# Side-chain replacements in a minibinder for prefoldin subunit beta

The target was prefoldin subunit beta from a Candidatus Lokiarchaeota archaeon.

Target sequence: MMRLPPQLKNQYDQLIQTEQRIRQFNSQRNQWELQKATLENAISELEEAKEKNPDVEIYKNAGAILIESPNIDELLEELKEKEELLTMRLKTVKKQIDRVSQQYEQMKQKFQQSVQQMSQGQNFQAPM

Starting binder: MPLPKFFENILRKLLNILERKIRDPNPKVPIIVVDFEAFEDVPEEYKKIFLGIVKIIKKLLRQ

Backbone model:
Amino acid sequence: MMRLPPQLKNQYDQLIQTEQRIRQFNSQRNQWELQKATLENAISELEEAKEKNPDVEIYKNAGAILIESPNIDELLEELKEKEELLTMRLKTVKKQIDRVSQQYEQMKQKFQQSVQQMSQGQNFQAPM
Amino acid sequence: MPLPKFFENILRKLLNILERKIRDPNPKVPIIVVDFEAFEDVPEEYKKIFLGIVKIIKKLLRQ
């Protein structure tokens, strides 16, 4: 850890905190994107089967176990509802990432300006 | 590193399906639907590996 004057240390700590929030939001987004893509592929495969091969065996996980699913229409309805929920969650988290990323860039610019002022010999220790 | 219980249970079921399809005179590839909602704490890498394994097993069933 670089040793900083107190006012720069506070700005640096805020940058680190904000970066961690961005990483947490990105991790959540990545997980929801994978879940949504998986559901989209399943929905497409099930809709094709409903039309071309209605006797196909369908298996779905129930928690950690895989069970046969006898009702394709009920399963499709369930998956489409979950896909819509994930779409809404992704929209919200993408907006949160944009907002926090914009905040991060503003804080980064302020920190860089403060560092430049220090290297130019300005008095950072004054109660100003 | 041990596989998550989720992977082991599903792979075992898929292997049982494969065994049954070998004996079927007109085999059809089953549809496997995986919803990761219950496994949000599982790292994304493991989920991608699992999906890759499922894809390979489904290709073997089509042969």
């Amino acid at each position: 850890m670089m040793r900083l004057p107190p006012q720069l240390k506070n700005q640096y700590d805020q940058l680190i905190q904000t970066e961690q929030r961005i990483r947490q939001f990105n991790s959540q987004r990545n997980q929801w994107e994978l879940q949504k893509a998986t559901l989209e592929n399943a929905i497409s495969e099930l809709e094709e089967a409903k039309e071309k091969n209605p006797d196909v065996e369908i298996y779905k996980n129930a928690g950690a176990i895989l069970i046969e699913s006898p009702n394709i229409d009920e399963l499709l309805e369930e998956l489409k509802e979950k896909e819509e929920l994930l779409t809404m969650r992704l929209k919200t988290v993408k907006k949160q990432i944009d907002r926090v990323s914009q905040q991060y860039e503003q804080m980064k610019q302020k920190f860089q300006q403060s560092v430049q002022q220090m290297s130019q010999g300005q008095n950072f220790q004054a109660p100003m | 590193m041990p596989l998550p219980k989720f992977f082991e249970n599903i792979l075992r079921k898929l292997l049982n399906i494969l065994e049954r399809k070998i004996r079927d005179p007109n085999p059809k590839v089953p549809i496997i639907v995986v919803d990761f909602e219950a496994f949000e704490d599982v790292p994304e890498e493991y989920k991608k590996i699992f999906l890759g394994i499922v894809k390979i097993i489904k290709k073997l069933l089509r042969q």

All structures and effects on binding below were computed, and none was tested experimentally.

## 1. Lys13Leu and Phe39His

The starting binder was the first reference. Its first-helix Lys13 rested against target Tyr59 and Leu66, and its loop residue Phe39 against target Gly63. The mutant bearing Lys13Leu and Phe39His was predicted to stick far worse than the reference. No reliable pose emerged, so neither replacement could be singled out.

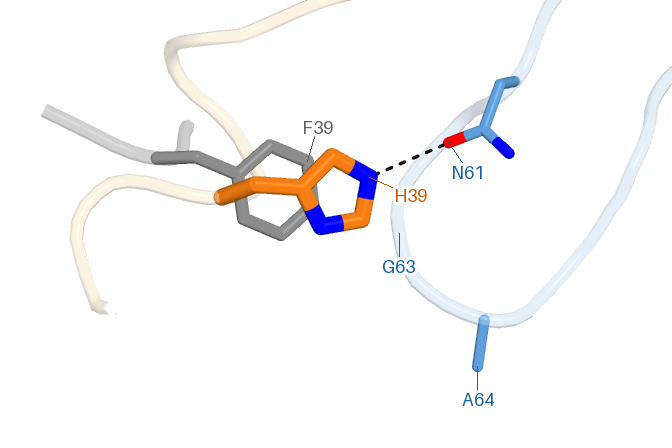
Phe39His near target Asn61, Gly63 and Ala64, with the old side chain gray, the new one orange and target residues blue. Each close-up shows one of several predicted models, with close polar atoms joined by dashes; some don't hold up in repeat predictions, and the text doesn't count them.

## 2. Pro30His and Val33Ile

The binder's loop Pro30 lay against target Glu57 and Tyr59. Its strand residue Val33 touched target Ala42, Lys60 and Leu79 and formed backbone hydrogen bonds with Tyr59 and Asn61. With Pro30His and Val33Ile, modeled recognition deteriorated sharply, and placement became uncertain. Lost proline rigidity or crowding by isoleucine might have disturbed the strand pairing.

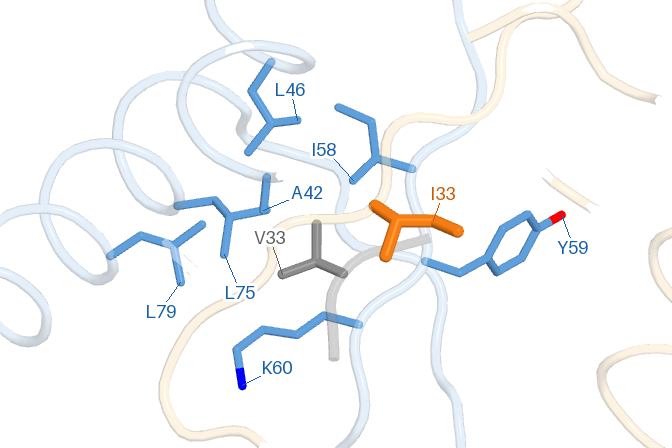
Val33Ile overlaid on the reference pose, near target Ala42, Leu46, Lys60 and Leu79.

## 3. Lys28Pro and Ile31Leu

Binder Lys28, in a loop, hydrogen-bonded to target Asn53. The strand's Ile31 touched target Glu45, Leu46 and Val56, pairing its backbone with Glu57 and Tyr59. In silico, Lys28Pro with Ile31Leu looked like a downgrade. Proline made no lasting contact, while leucine kept the pairing but lost Glu45. Either loss could have mattered.

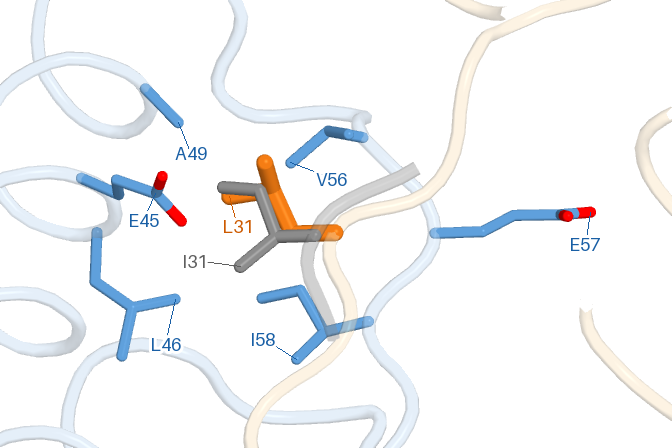
Ile31Leu beside target Glu45, Leu46 and Val56.

## 4. Phe6Met and Ile31Tyr

Binder Phe6, in the first helix, touched target Ala64, and Ile31 nestled against target Leu46 and Val56. Carrying Phe6Met and Ile31Tyr, the binder was expected to hold much more weakly. It had no dependable pose; perhaps tyrosine was too bulky for the space beside the paired strands.

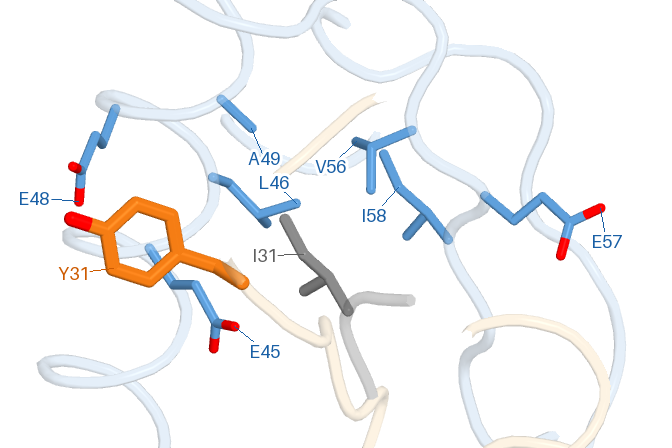
Ile31Tyr overlaid on the reference pose, near target Glu45, Leu46 and Val56.

## 5. Glu37Ser and Phe39Met

In the binder's loop, Glu37 formed a salt bridge with target Lys82, and Phe39 covered target Gly63. After Glu37Ser and Phe39Met, predicted recognition continued about unaltered, and the reference stayed. Serine hydrogen-bonded to Lys82, while methionine reached both Asn61 and Gly63. These contacts may have offset the lost charge pair.

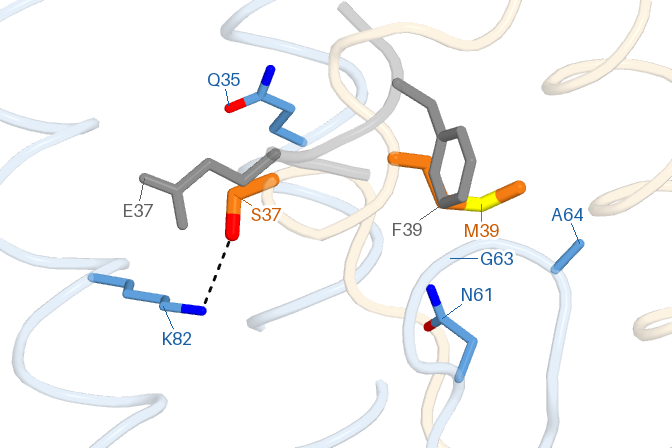
Phe39Met and Glu37Ser with target Asn61, Gly63 and Lys82.

## 6. Val29Phe, Val33Glu and Phe36Ser

Binder loop residues Val29 and Phe36 only grazed the target, at Val56 and at Gln35 and Thr38 respectively, whereas Val33 sat against target Ala42 and Leu79. Computationally, Val29Phe, Val33Glu and Phe36Ser together were a major downgrade. The pose was unresolved. Burying glutamate's charge among nonpolar groups was a plausible cause.

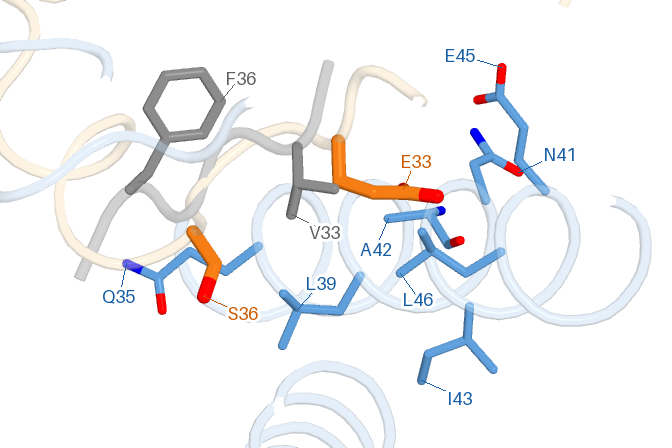
Val33Glu and Phe36Ser overlaid on the reference pose, near target Gln35, Leu39, Ala42 and Leu46.

## 7. Ile32Leu and Glu44Asp

The binder strand's Ile32 contacted target Tyr59 and Leu66, and second-helix Glu44 met target Asn30. The mutant with Ile32Leu and Glu44Asp was modeled as sticking less well, with no trustworthy pose. Leucine lacks the beta branch that suits isoleucine to strands, which may have mattered.

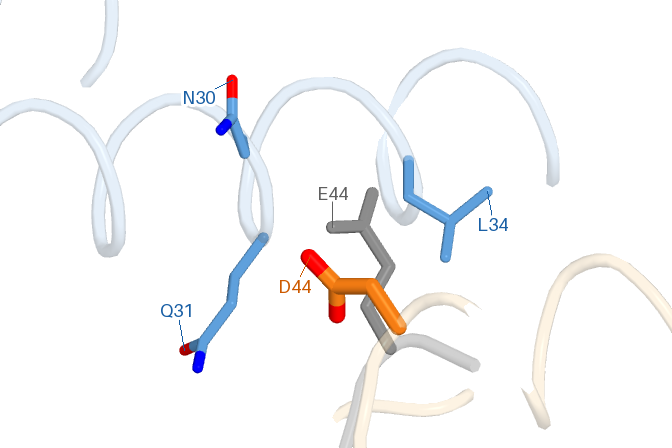
Glu44Asp near target Asn30, Gln31 and Leu34.

## 8. Phe36Leu and Glu44Asp

Binder Phe36 skimmed target Gln35 and Thr38, and Glu44 leaned on target Asn30. With Phe36Leu and Glu44Asp, predicted recognition improved, and this mutant became the reference. Leu36 settled against target Leu34 and Thr38, while Asp44 only brushed Asn30, Gln31 and Leu34. Leucine possibly fitted the target helix better than a rigid ring. Aspartate's presence here also cast suspicion on Ile32Leu in the previous mutant.

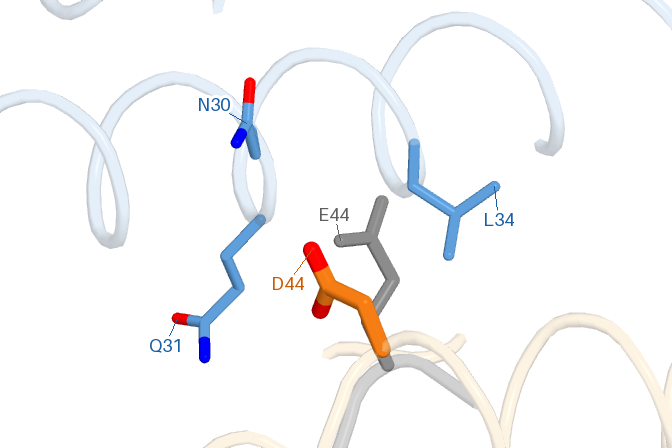
Glu44Asp alongside target Asn30, Gln31 and Leu34.

## 9. Phe6Met and Ile32Leu

Binder Phe6 now scarcely reached target Ala64, and Ile32 rested on target Tyr59. Phe6Met with Ile32Leu looked like a steep downgrade in silico. No clear pose remained. Both replacements had appeared in earlier setbacks, though the strand position seemed the likelier weak point.

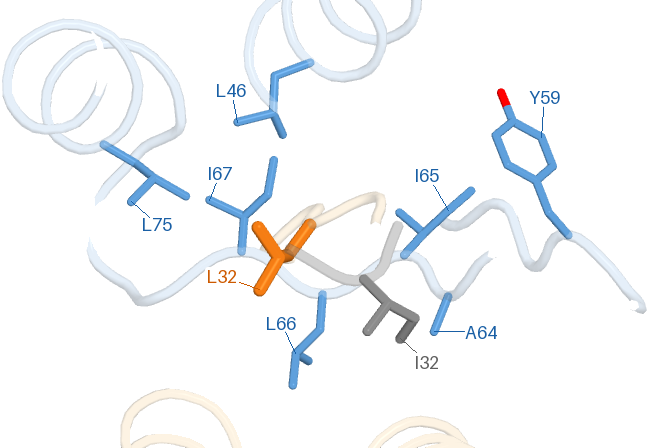
Ile32Leu near target Tyr59, Ile65 and Leu66.

## 10. Ile10Thr, Ile32Leu and Leu51Met

Binder Ile10, in the first helix, touched target Ala64; Ile32 touched target Tyr59; and second-helix Leu51 met target Leu34 and Thr38. The binder bearing Ile10Thr, Ile32Leu and Leu51Met was predicted to adhere far more poorly. Its placement was unreliable. Ile32Leu was again suspect, but threonine also removed nonpolar surface.

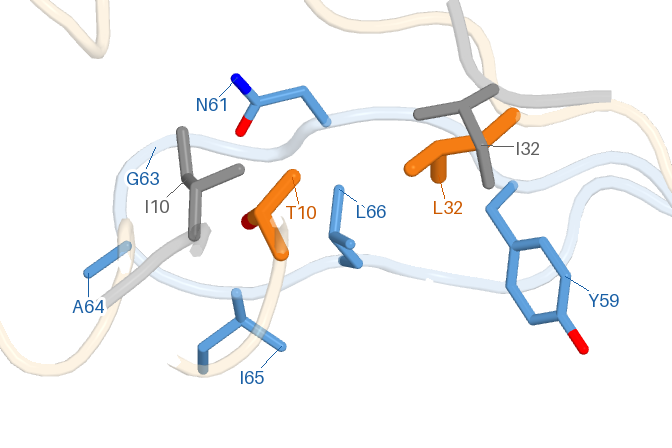
Ile10Thr and Ile32Leu near target Tyr59, Ala64 and Leu66.

## 11. Lys13Leu and Val33Ile

Binder Lys13 lay on target Leu66, and Val33 was enclosed by target Ala42, Leu46, Lys60 and Leu79. Under Lys13Leu and Val33Ile, computed recognition fell steeply, leaving no credible pose. Valine's pocket may have lacked room for another carbon, although Lys13Leu had also accompanied an earlier decline.

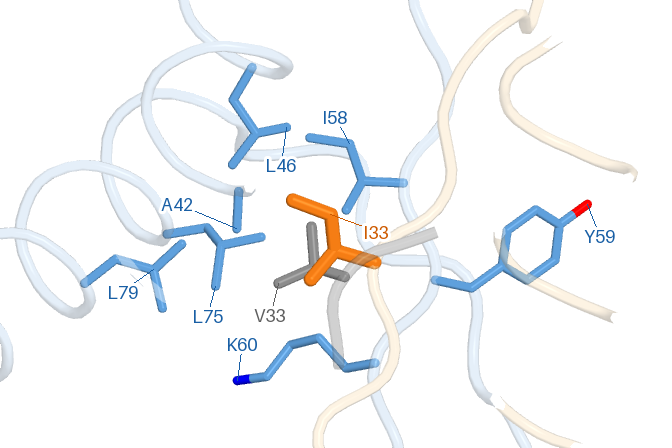
Val33Ile among target Ala42, Leu46, Lys60 and Leu79.

## 12. Ile17His, Ala38Arg and Arg62Phe

The binder's first-helix Ile17 touched target Tyr59, its loop Ala38 touched target Gly63, and its second-helix Arg62 formed a salt bridge with target Glu45. Modeling rated Ile17His, Ala38Arg and Arg62Phe a large downgrade. The pose was uncertain. Phenylalanine could not sustain the salt bridge, but the added polarity and bulk elsewhere might equally have hurt.

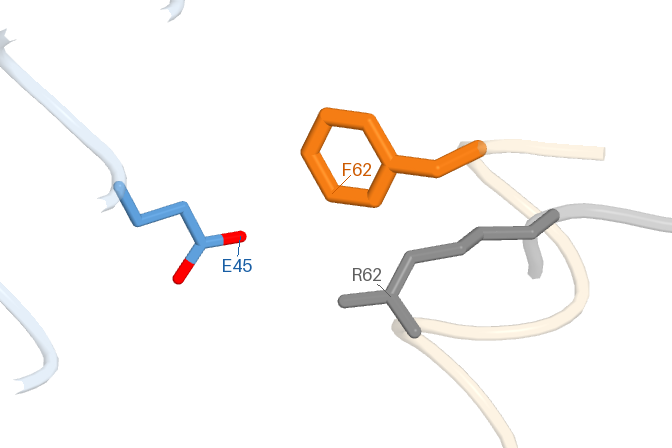
Arg62Phe overlaid on the reference pose, near target Glu45.

## 13. Leu36Ile and Leu51Met

Binder Leu36 and Leu51 both pressed against target Leu34 and Thr38. With Leu36Ile and Leu51Met, the binder was expected to stick much worse, and it could not be placed reliably. Both replacements stayed nonpolar, suggesting that shape mattered at this patch.

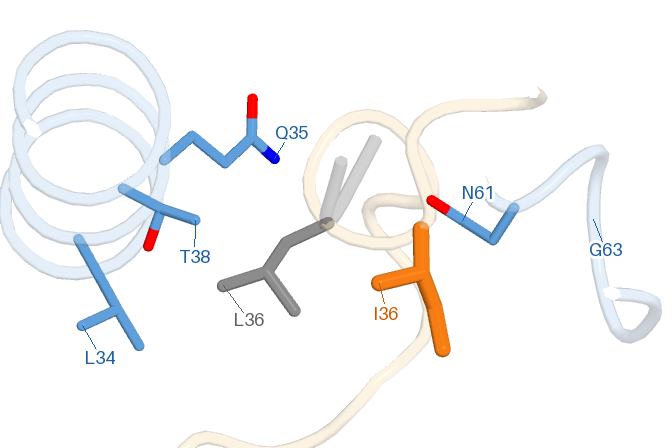
Leu36Ile overlaid on the reference pose, near target Leu34, Gln35 and Thr38.

## 14. Ile17Met and Val34Ile

Binder Ile17 rested on target Tyr59, while loop residue Val34 lightly touched target Thr38 and Asn61. Given Ile17Met and Val34Ile, modeled recognition improved, making this the new reference. Met17 kept Tyr59, and Ile34 additionally grazed target Leu66. Binder Ile10 and Ile32 regained Leu66, and Phe39 reached target Ala64. The benefit perhaps came from this broader settling, since the replaced residues' own contacts changed little.

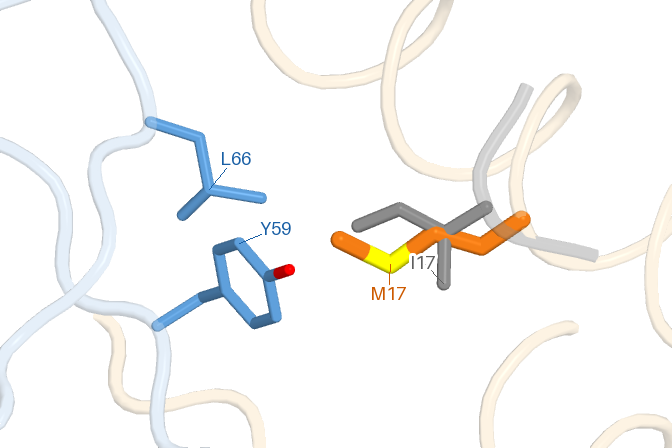
Ile17Met with target Tyr59 and Leu66.

## 15. Asn9Glu, Ile31Lys and Asp44Ile

Binder Asn9, in the first helix, just reached target Ala64; Ile31 lay against target Glu45, Leu46 and Val56; and Asp44 touched target Gln31. In silico, Asn9Glu, Ile31Lys and Asp44Ile amounted to a severe downgrade. No convincing pose appeared. Despite nearby Glu45, lysine's charge probably suited the Leu46 and Val56 surface poorly.

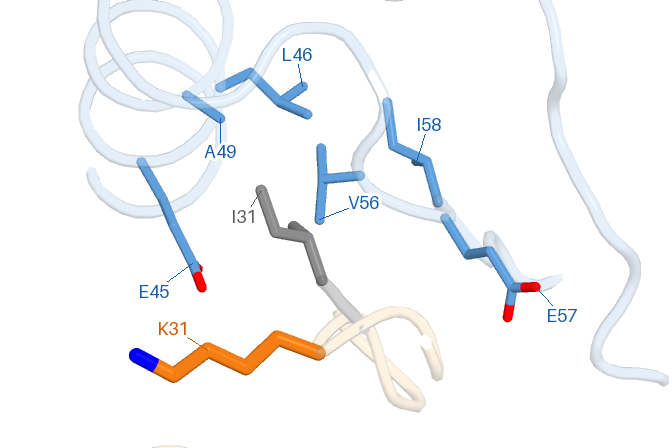
Ile31Lys overlaid on the reference pose, near target Glu45, Leu46 and Val56.

## 16. Ile10Val and Ile31Leu

Binder Ile10 spanned target Ala64, Ile65 and Leu66, and Ile31 still adjoined target Leu46 and Val56. The mutant bearing Ile10Val and Ile31Leu was predicted to hold far less well, without a settled pose. Valine would have shortened the helix's reach, and every replacement of Ile31 had accompanied a decline, hinting at a need for isoleucine's shape.

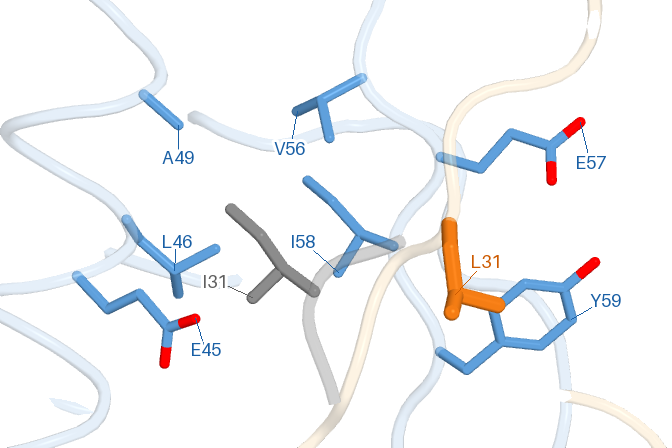
Ile31Leu overlaid on the reference pose, near target Glu45, Leu46 and Val56.

## 17. Phe6Glu, Phe39Tyr and Asp44Leu

Binder Phe6 grazed target Ala64, Phe39 covered target Gly63 and Ala64, and Asp44 met target Gln31. With Phe6Glu, Phe39Tyr and Asp44Leu, predicted recognition improved, and the mutant became the reference. Glu6 touched Gly63 and Ala64. Tyr39 lay against target Asn61 and Gly63, hydrogen-bonding to Asn61 and the Gly63 backbone, while Leu44 spread over target Asn30, Gln31 and Leu34. The added hydroxyl and wider nonpolar contact were plausible contributors, though neither was tested alone.

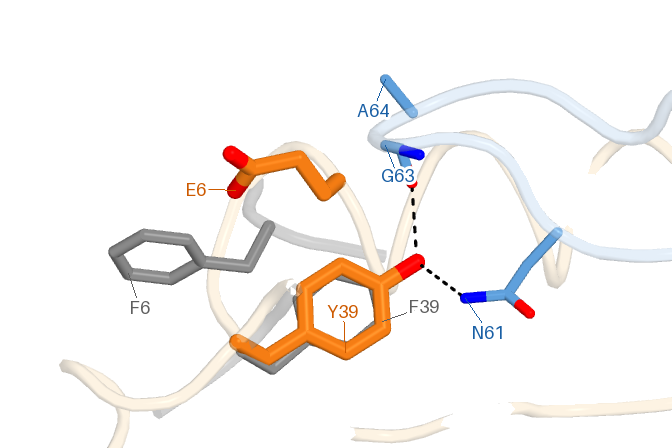
Phe39Tyr and Phe6Glu with target Asn61, Gly63 and Ala64.

## What the predictions favored

The last mutant was the best overall, with a confidently modeled interface and far better predicted binding than the start. It carried Phe6Glu, Ile17Met, Val34Ile, Phe36Leu, Phe39Tyr and Glu44Leu.

Final binder: MPLPKEFENILRKLLNMLERKIRDPNPKVPIIVIDLEAYEDVPLEYKKIFLGIVKIIKKLLRQ

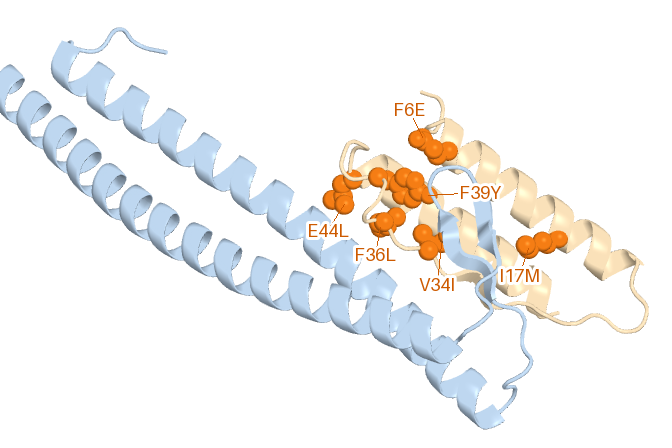
The final complex, with the target pale blue, the binder pale orange and side chains that differ from the start as orange spheres.

The predictions favored a binder strand paired with the target backbone at Glu57, Tyr59 and Asn61, using beta-branched, nonpolar Ile31, Ile32 and Val33. Around it, they favored binder Ile10 and Met17 against target Leu66 and Tyr59, and leucines at binder positions 36, 44 and 51 against target Leu34. Polar contacts completed the interface: binder Tyr39 hydrogen-bonded to target Asn61 and Gly63, Asp35 paired with target Lys60 and Lys82, Glu37 with target Lys82, and Lys58 with target Glu45.

Because replacements always came in groups, the cautions were inferences. The models argued against charge or extra bulk at binder positions 31 and 33, smaller side chains at 10, and even conservative swaps within the strand. Binder positions 6, 39 and 44 appeared to allow more variety.